# Designing a minibinder for a Bradyrhizobium DUF3658 domain-containing protein

Target sequence: MNREQAEEILDHLILAARELDEAKAAAAILEDRDADVASLNAVVIRLSSELLDTIFERFPDLVPFSEFPEISSSLRWDQVQLPPTVSEAQVDEIVSSVIVRQWRKMARIVGDAVKRGGALDLKIPDEVFAARIQLLVDVGRCECQGDLRKWRHSEVRLKN

Starting minibinder: SKREKKRFLNNAWLFVSRNWKTILEKAKEQGVDVEEVKEDKEKIIEKIEEALEAAEEAEDEEDLEEVAKKIDEVKKLLRTLVLRVHLGD

Co-folded model of the target and the binder:
Amino acid sequence: MNREQAEEILDHLILAARELDEAKAAAAILEDRDADVASLNAVVIRLSSELLDTIFERFPDLVPFSEFPEISSSLRWDQVQLPPTVSEAQVDEIVSSVIVRQWRKMARIVGDAVKRGGALDLKIPDEVFAARIQLLVDVGRCECQGDLRKWRHSEVRLKN
Amino acid sequence: SKREKKRFLNNAWLFVSRNWKTILEKAKEQGVDVEEVKEDKEKIIEKIEEALEAAEEAEDEEDLEEVAKKIDEVKKLLRTLVLRVHLGD
């Protein structure tokens, strides 16, 4: 089995897994069908462990998102151009709302900011939030540990 | 292409499904609200399914651009989840 053949088989196995998951959901809303739901779940588990993992052992790069992209940014606040619909005050308010007094990973803070911005229907890129957090550290409103450009390897907290 | 878009969406579905237990464990470690993470998963799955349906029904370039917008939303939701729970450390 070559890589292209494995990709085709994988496409079919994913479709089968999705259909089984839908069948499980449909059974789950019915009364007294716990045994049917359990049987469907067992089939999904075997599909994953016996069929999907067999492909992934031979072709590890076919594992979905097997390598996470580098989560980092060098963008600084003086390089940011905000969309006309977004003010500096709005960015500040969001960032300030997701930083706490305990040490928290930069990646977590940026992710929380993006989630909060999305809830407010503001389409603010994650690197813009990161640039603002760097500014808050530079001006002494927050403290940091590590290199804030590397979001998975740095932490931020409110300054006491 | 339509095929590439559907493959991305199927891969996104499988990623969430295979990593779900790890995502919950990481969320607890990071102090992220587990119920909020479950809601985020449900939203991601819903958006994937909406995008797959749109891809299946697509007939022209305007339809495919709409599918691409739905894919961008899925990417943002996945990226936000990965960031918040520190997945892949």

All structures and binding effects here are computational predictions, not experimental observations.

## 1. Position 40

The predicted effect of proline in place of the binder's Asp40 is strongly negative. Asp40, in helix 2, forms a salt bridge with target Lys115, whereas proline makes no lasting contact. Proline also lacks the backbone NH that a helix needs, so distortion may compound the lost charge pair. The starting sequence remains the working design.

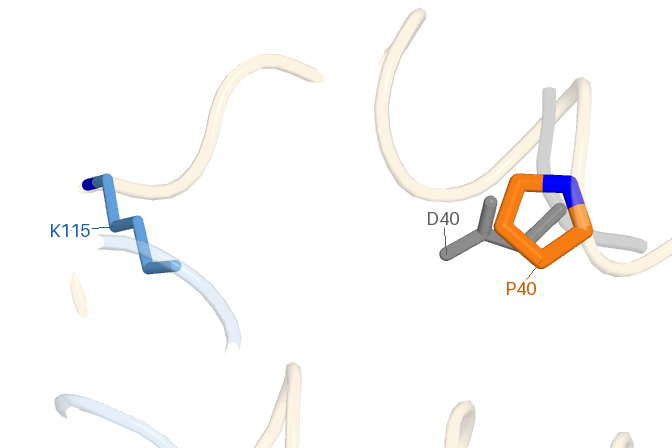
Proline in place of binder Asp40 beside target Lys115, with the old side chain gray, the new one orange and target residues blue. The close-ups each come from a single predicted structure, whose polar contacts are dashed; some don't hold up in repeat predictions, and the text doesn't count them.

## 2. Position 83

Here glutamine in place of the binder's Leu83 is examined. Modelled binding is diminished by it. Leu83, in helix 3, nestles among target Ile71, Ala107, Gly111 and Trp151. Glutamine still touches Ala107 and Trp151 and hydrogen-bonds to the Ala107 backbone, but loses the other two. One new bond probably cannot repay placing a polar amide in this nonpolar pocket, and leucine stays.

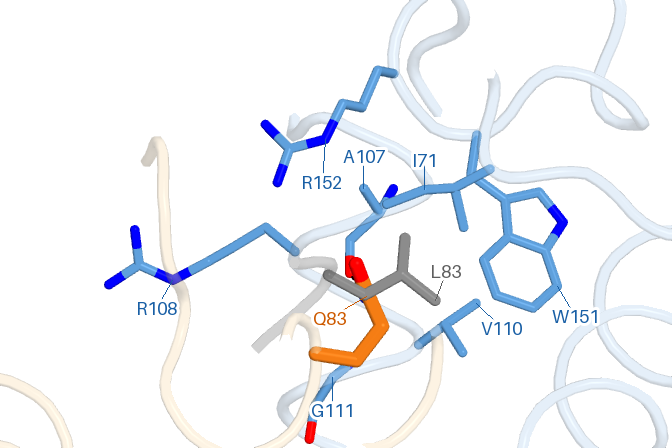
Glutamine in place of binder Leu83, with target Ile71, Ala107, Gly111 and Trp151.

## 3. Position 15

With lysine in place of the binder's Phe15, predicted affinity falls relative to the working design. The ring, in helix 1, lies against target Pro64, Phe65 and Phe68. Lysine reaches both phenylalanines and hydrogen-bonds to the backbone of target Ser66, but leaves Pro64, and the binder shifts position. This loop seems to prefer a broad nonpolar face to a charged chain. Phe15 is retained.

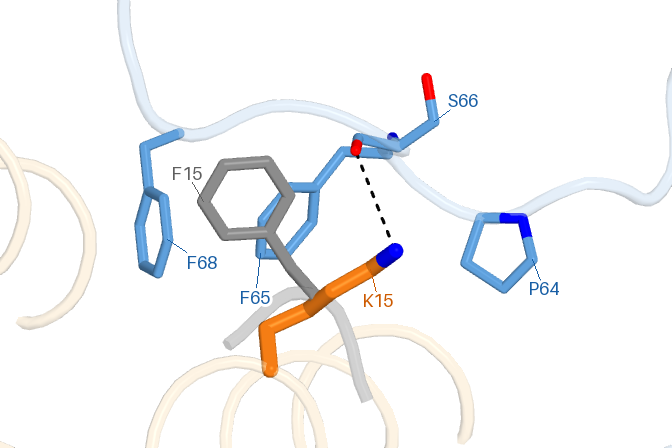
Lysine in place of binder Phe15, with target Pro64, Phe65, Ser66 and Phe68.

## 4. Positions 14 and 83

The computed effect of threonine in place of the binder's Leu14, together with arginine in place of its Leu83, is strongly negative. No reliable binding arrangement emerges, so new contacts cannot be assigned. Leu14, in helix 1, normally fits among target Ile14, Leu52, Phe56 and Pro64. Both mutations put polar groups into nonpolar sites, and either could be responsible. Neither is kept.

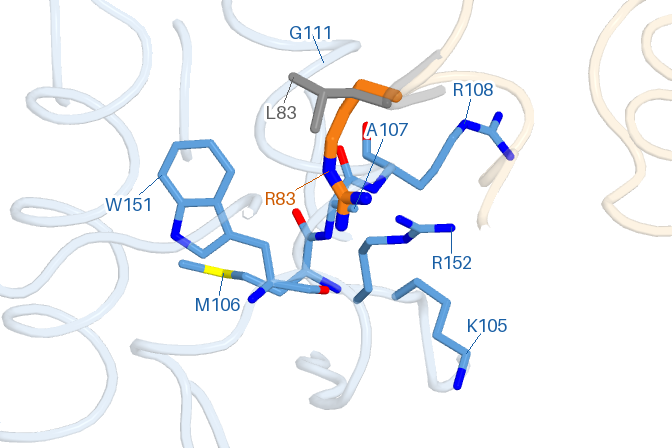
Arginine in place of binder Leu83, overlaid on the earlier design's pose near target Ala107, Arg108, Gly111 and Trp151.

## 5. Positions 13 and 80

Here tyrosine in place of the binder's Trp13 and aspartate in place of its Thr80 are examined. Predicted binding is greatly diminished by them. Trp13, in helix 1, covers target Ala17, Arg18 and Asp21. The smaller tyrosine keeps Arg18 and hydrogen-bonds to Asp21, but loses Ala17. In helix 3, Thr80 grazes target Gly111, Val114 and Lys115, while aspartate finds no regular partner. Reduced ring coverage or the unpaired charge could explain the loss, and both mutations are dropped.

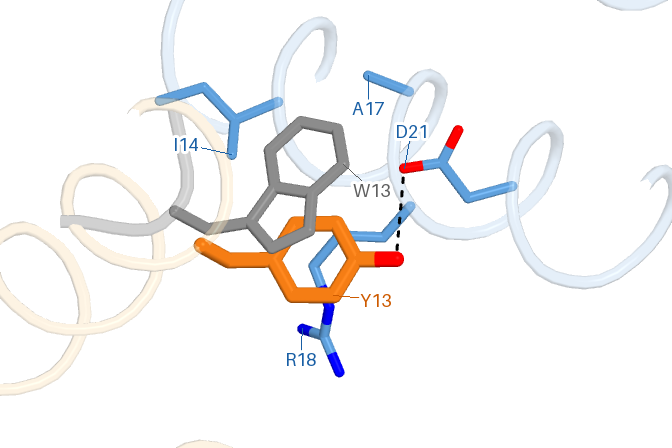
Tyrosine in place of binder Trp13, with target Ile14, Ala17, Arg18 and Asp21.

## 6. Positions 18 and 88

For the variant with tyrosine in place of the binder's Arg18 and glutamate in place of its Gly88, expected affinity falls. From helix 1, arginine hydrogen-bonds to target Ser48, pairs with Asp53 and rests on Phe56. Neutral tyrosine only brushes the first two. In the binder's tail, Gly88 makes a backbone hydrogen bond to target Arg152, which glutamate reduces to a glancing contact. Either loss may matter, and the working design is unchanged.

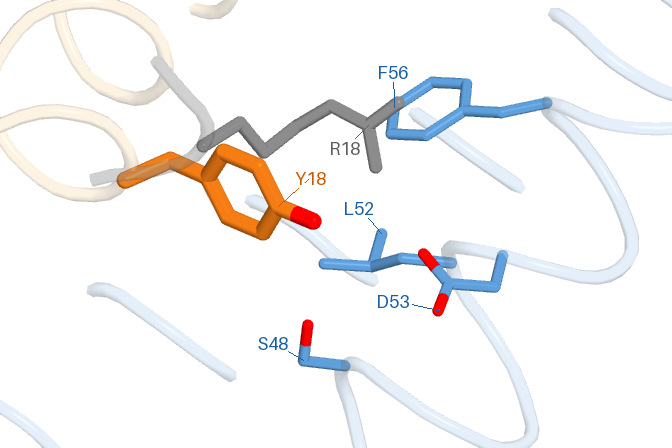
Tyrosine in place of binder Arg18, with target Ser48, Leu52, Asp53 and Phe56.

## 7. Position 79

The predicted effect of valine in place of the binder's Arg79 is roughly neutral. This helix 3 position trades a salt bridge with target Asp126 for nonpolar contact with target Phe68. The two may be of similar value, or both may contribute little. Arginine stays.

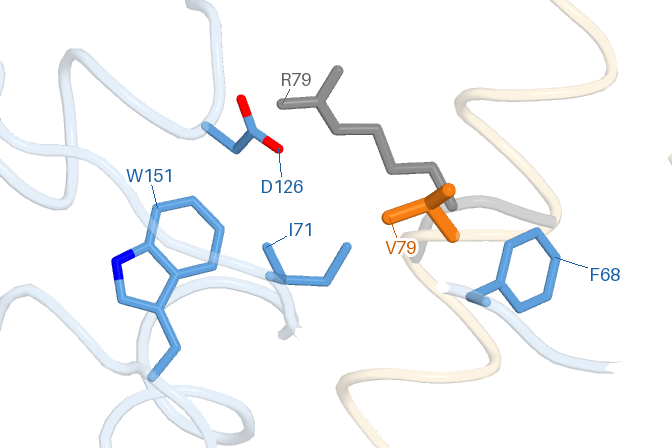
Valine in place of binder Arg79, with target Phe68, Ile71, Asp126 and Trp151.

## 8. Positions 11 and 17

Here lysines in place of the binder's Asn11 and Ser17 are examined. Modelled binding is enhanced by them. Both lie in helix 1. Lys11 preserves asparagine's contact with target Pro64 and adds a salt bridge to target Glu7. Where serine had no consistent partner, Lys17 pairs with target Asp21. Long, positive side chains appear to suit this acidic flank, although their separate contributions are unknown. This variant becomes the working design.

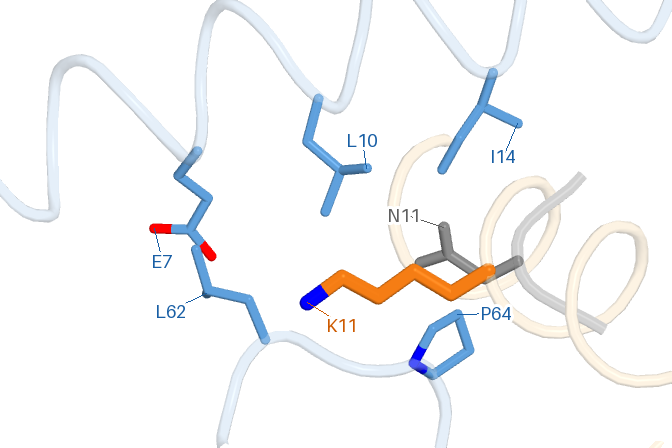
Lysine in place of binder Asn11, with target Glu7, Leu62 and Pro64.

## 9. Positions 8 and 14

With leucine in place of the binder's Phe8 and isoleucine in place of its Leu14, predicted affinity falls. Phe8, in helix 1, leans on target Phe65, whereas leucine merely skims Phe68. At position 14, isoleucine keeps target Ile14 and Leu52 and gains Ser48, but gives up Phe56 and Pro64. Both replacements are hydrophobic, which suggests that shape matters at one or both sites. Neither is carried forward.

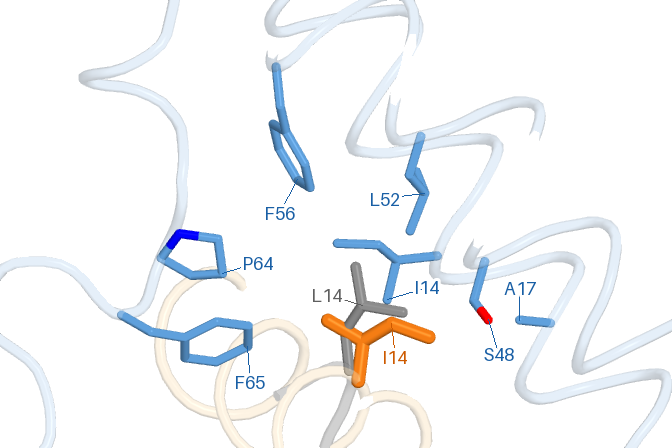
Isoleucine in place of binder Leu14, with target Ile14, Ser48, Leu52, Phe56 and Pro64.

## 10. Position 8

The computed effect of asparagine in place of the binder's Phe8 is negative. The small polar side chain loses target Phe65 and finds no stable substitute. Because this mutation stands alone, it supports the inference that the ring-to-ring contact is useful. Phe8 remains.

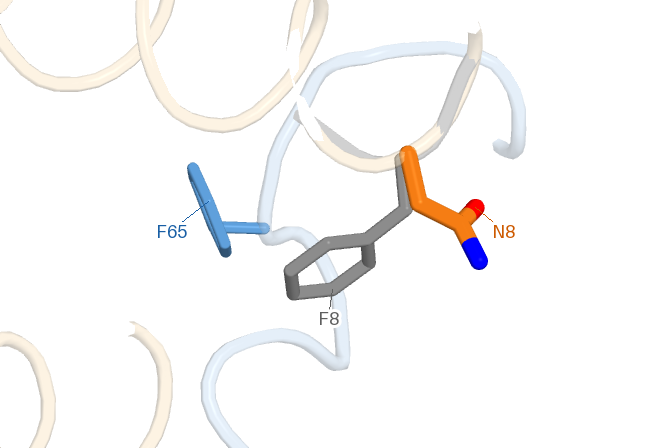
Asparagine in place of binder Phe8, beside target Phe65.

## 11. Positions 8 and 14

Here tryptophan in place of the binder's Phe8 and lysine in place of its Leu14 are examined. Predicted binding is sharply diminished by them, and the model cannot place the binder with confidence. Lysine would bring a charge into the nonpolar site around target Leu52 and Phe56, while tryptophan might fit poorly against target Phe65. These explanations cannot be separated, and both mutations are discarded.

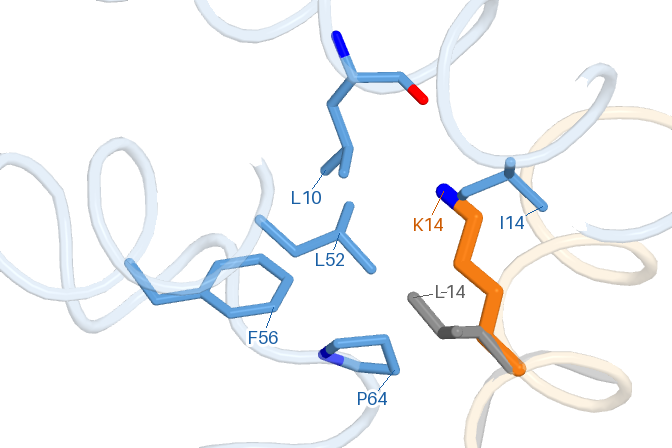
Lysine in place of binder Leu14, overlaid on the earlier design's pose near target Ile14, Leu52, Phe56 and Pro64.

## 12. Positions 79 and 87

For the variant with asparagine in place of the binder's Arg79 and tyrosine in place of its Leu87, expected affinity stays about level. In the current model, Arg79 touches target Ile71 and Trp151, hydrogen-bonds to the Ser72 backbone, and pairs with Asp126 and Glu127. Asparagine holds none of these. In the tail, Tyr87 makes a backbone hydrogen bond to target Arg152, where leucine currently has no persistent contact. Compensation is possible, but the earlier valine result also suggests that Arg79 is dispensable. The working design stands.

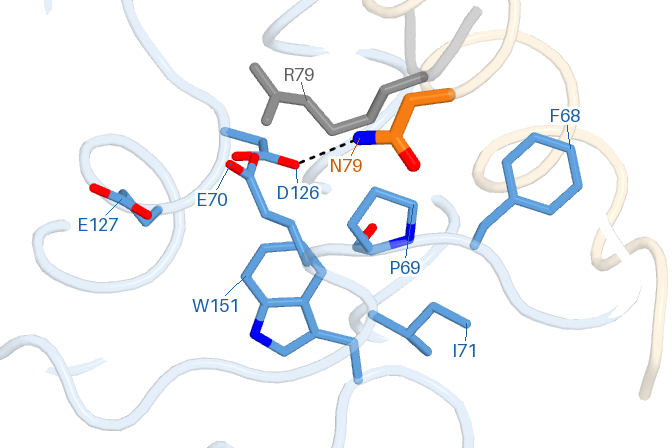
Asparagine in place of binder Arg79, with target Ile71, Asp126, Glu127 and Trp151.

## 13. Position 15

The predicted effect of aspartate in place of the binder's Phe15 is strongly negative. Aspartate still touches target Pro64 and Phe65 but misses Phe68. Binder Phe8 and Ala12 also lose target Phe65, and binder Lys11 loses target Pro64. Both charges have now fared poorly here, aspartate more so, perhaps because it lacks lysine's long hydrocarbon stem. Phenylalanine stays.

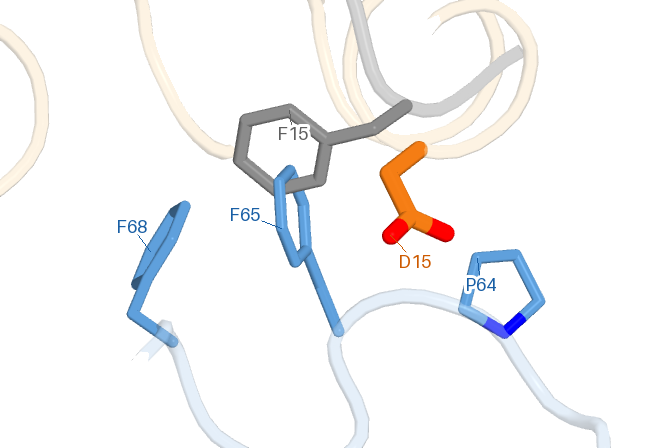
Aspartate in place of binder Phe15, with target Pro64, Phe65 and Phe68.

## 14. Position 83

Here methionine in place of the binder's Leu83 is examined. Computed binding is enhanced by it. Methionine keeps target Ile71, Ala107 and Trp151, and exchanges a contact with Asp126 for one with nonpolar Val110. Nearby, binder Thr80 settles against target Gly111, and binder His86 against target Lys105. A flexible, unbranched chain probably fills the pocket better than leucine, without glutamine's polarity. Met83 joins the working design.

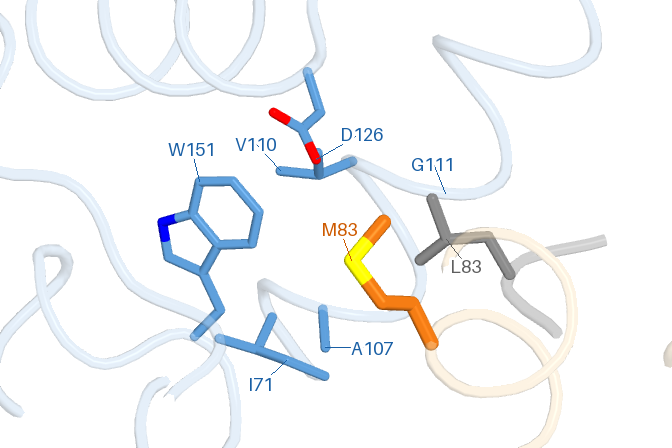
Methionine in place of binder Leu83, with target Ile71, Ala107, Val110 and Trp151.

## 15. Positions 7 and 82

With threonine in place of the binder's Arg7 and leucine in place of its Val82, predicted affinity falls. Arg7, in helix 1, forms salt bridges with target Glu7 and Asp11, whereas threonine scarcely reaches Asp11. In helix 3, Leu82 preserves valine's contact with target Phe68 and adds a backbone hydrogen bond to target Arg152, although binder Leu87 loses its own bond to that residue. The missing charge pairs are a plausible cause, but leucine may contribute. Neither mutation is kept.

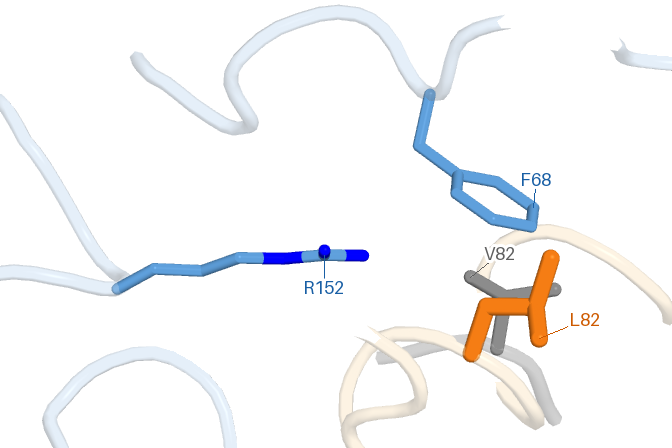
Leucine in place of binder Val82, with target Phe68 and Arg152.

## 16. The resulting design and the target's preferences

The best design is variant 14, carrying Lys11, Lys17 and Met83. It is predicted to bind far better than the starting design, with a confidently modelled interface. In this model, binder Lys11 hydrogen-bonds to the backbone of target Leu62, so its earlier salt bridge with target Glu7 may not be a fixed feature.

Final sequence: SKREKKRFLNKAWLFVKRNWKTILEKAKEQGVDVEEVKEDKEKIIEKIEEALEAAEEAEDEEDLEEVAKKIDEVKKLLRTLVMRVHLGD

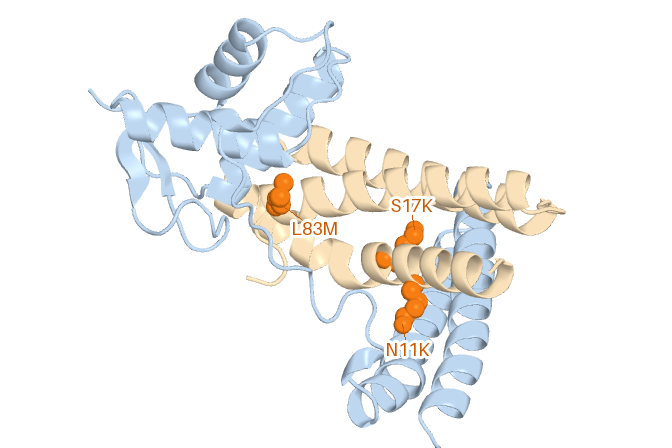
The final complex, with the target pale blue, the binder pale orange and side chains that differ from the start as orange spheres.

The predictions favor well-fitted nonpolar side chains at the center of the interface. Binder Phe8 and Phe15 cover the target's loop around Phe65, and binder Met83 fills the pocket lined by target Ile71, Ala107, Val110 and Trp151. Binder Leu14, against target Leu52 and Phe56, and binder Trp13, over target Ala17, also look worth preserving, though each was changed only alongside another residue.

Around these sites, the predictions favor complementary charges. Binder Arg7, Lys17 and Arg18 meet target Glu7 and Asp11, Asp21, and Asp53 respectively, with binder Lys11 close by, although the evidence for each comes from paired mutations. Binder Asp40 meets target Lys115, while binder position 79 appears tolerant. The models argue against proline at binder position 40 and against polar or charged groups in the nonpolar sites, even when they offer a new hydrogen bond.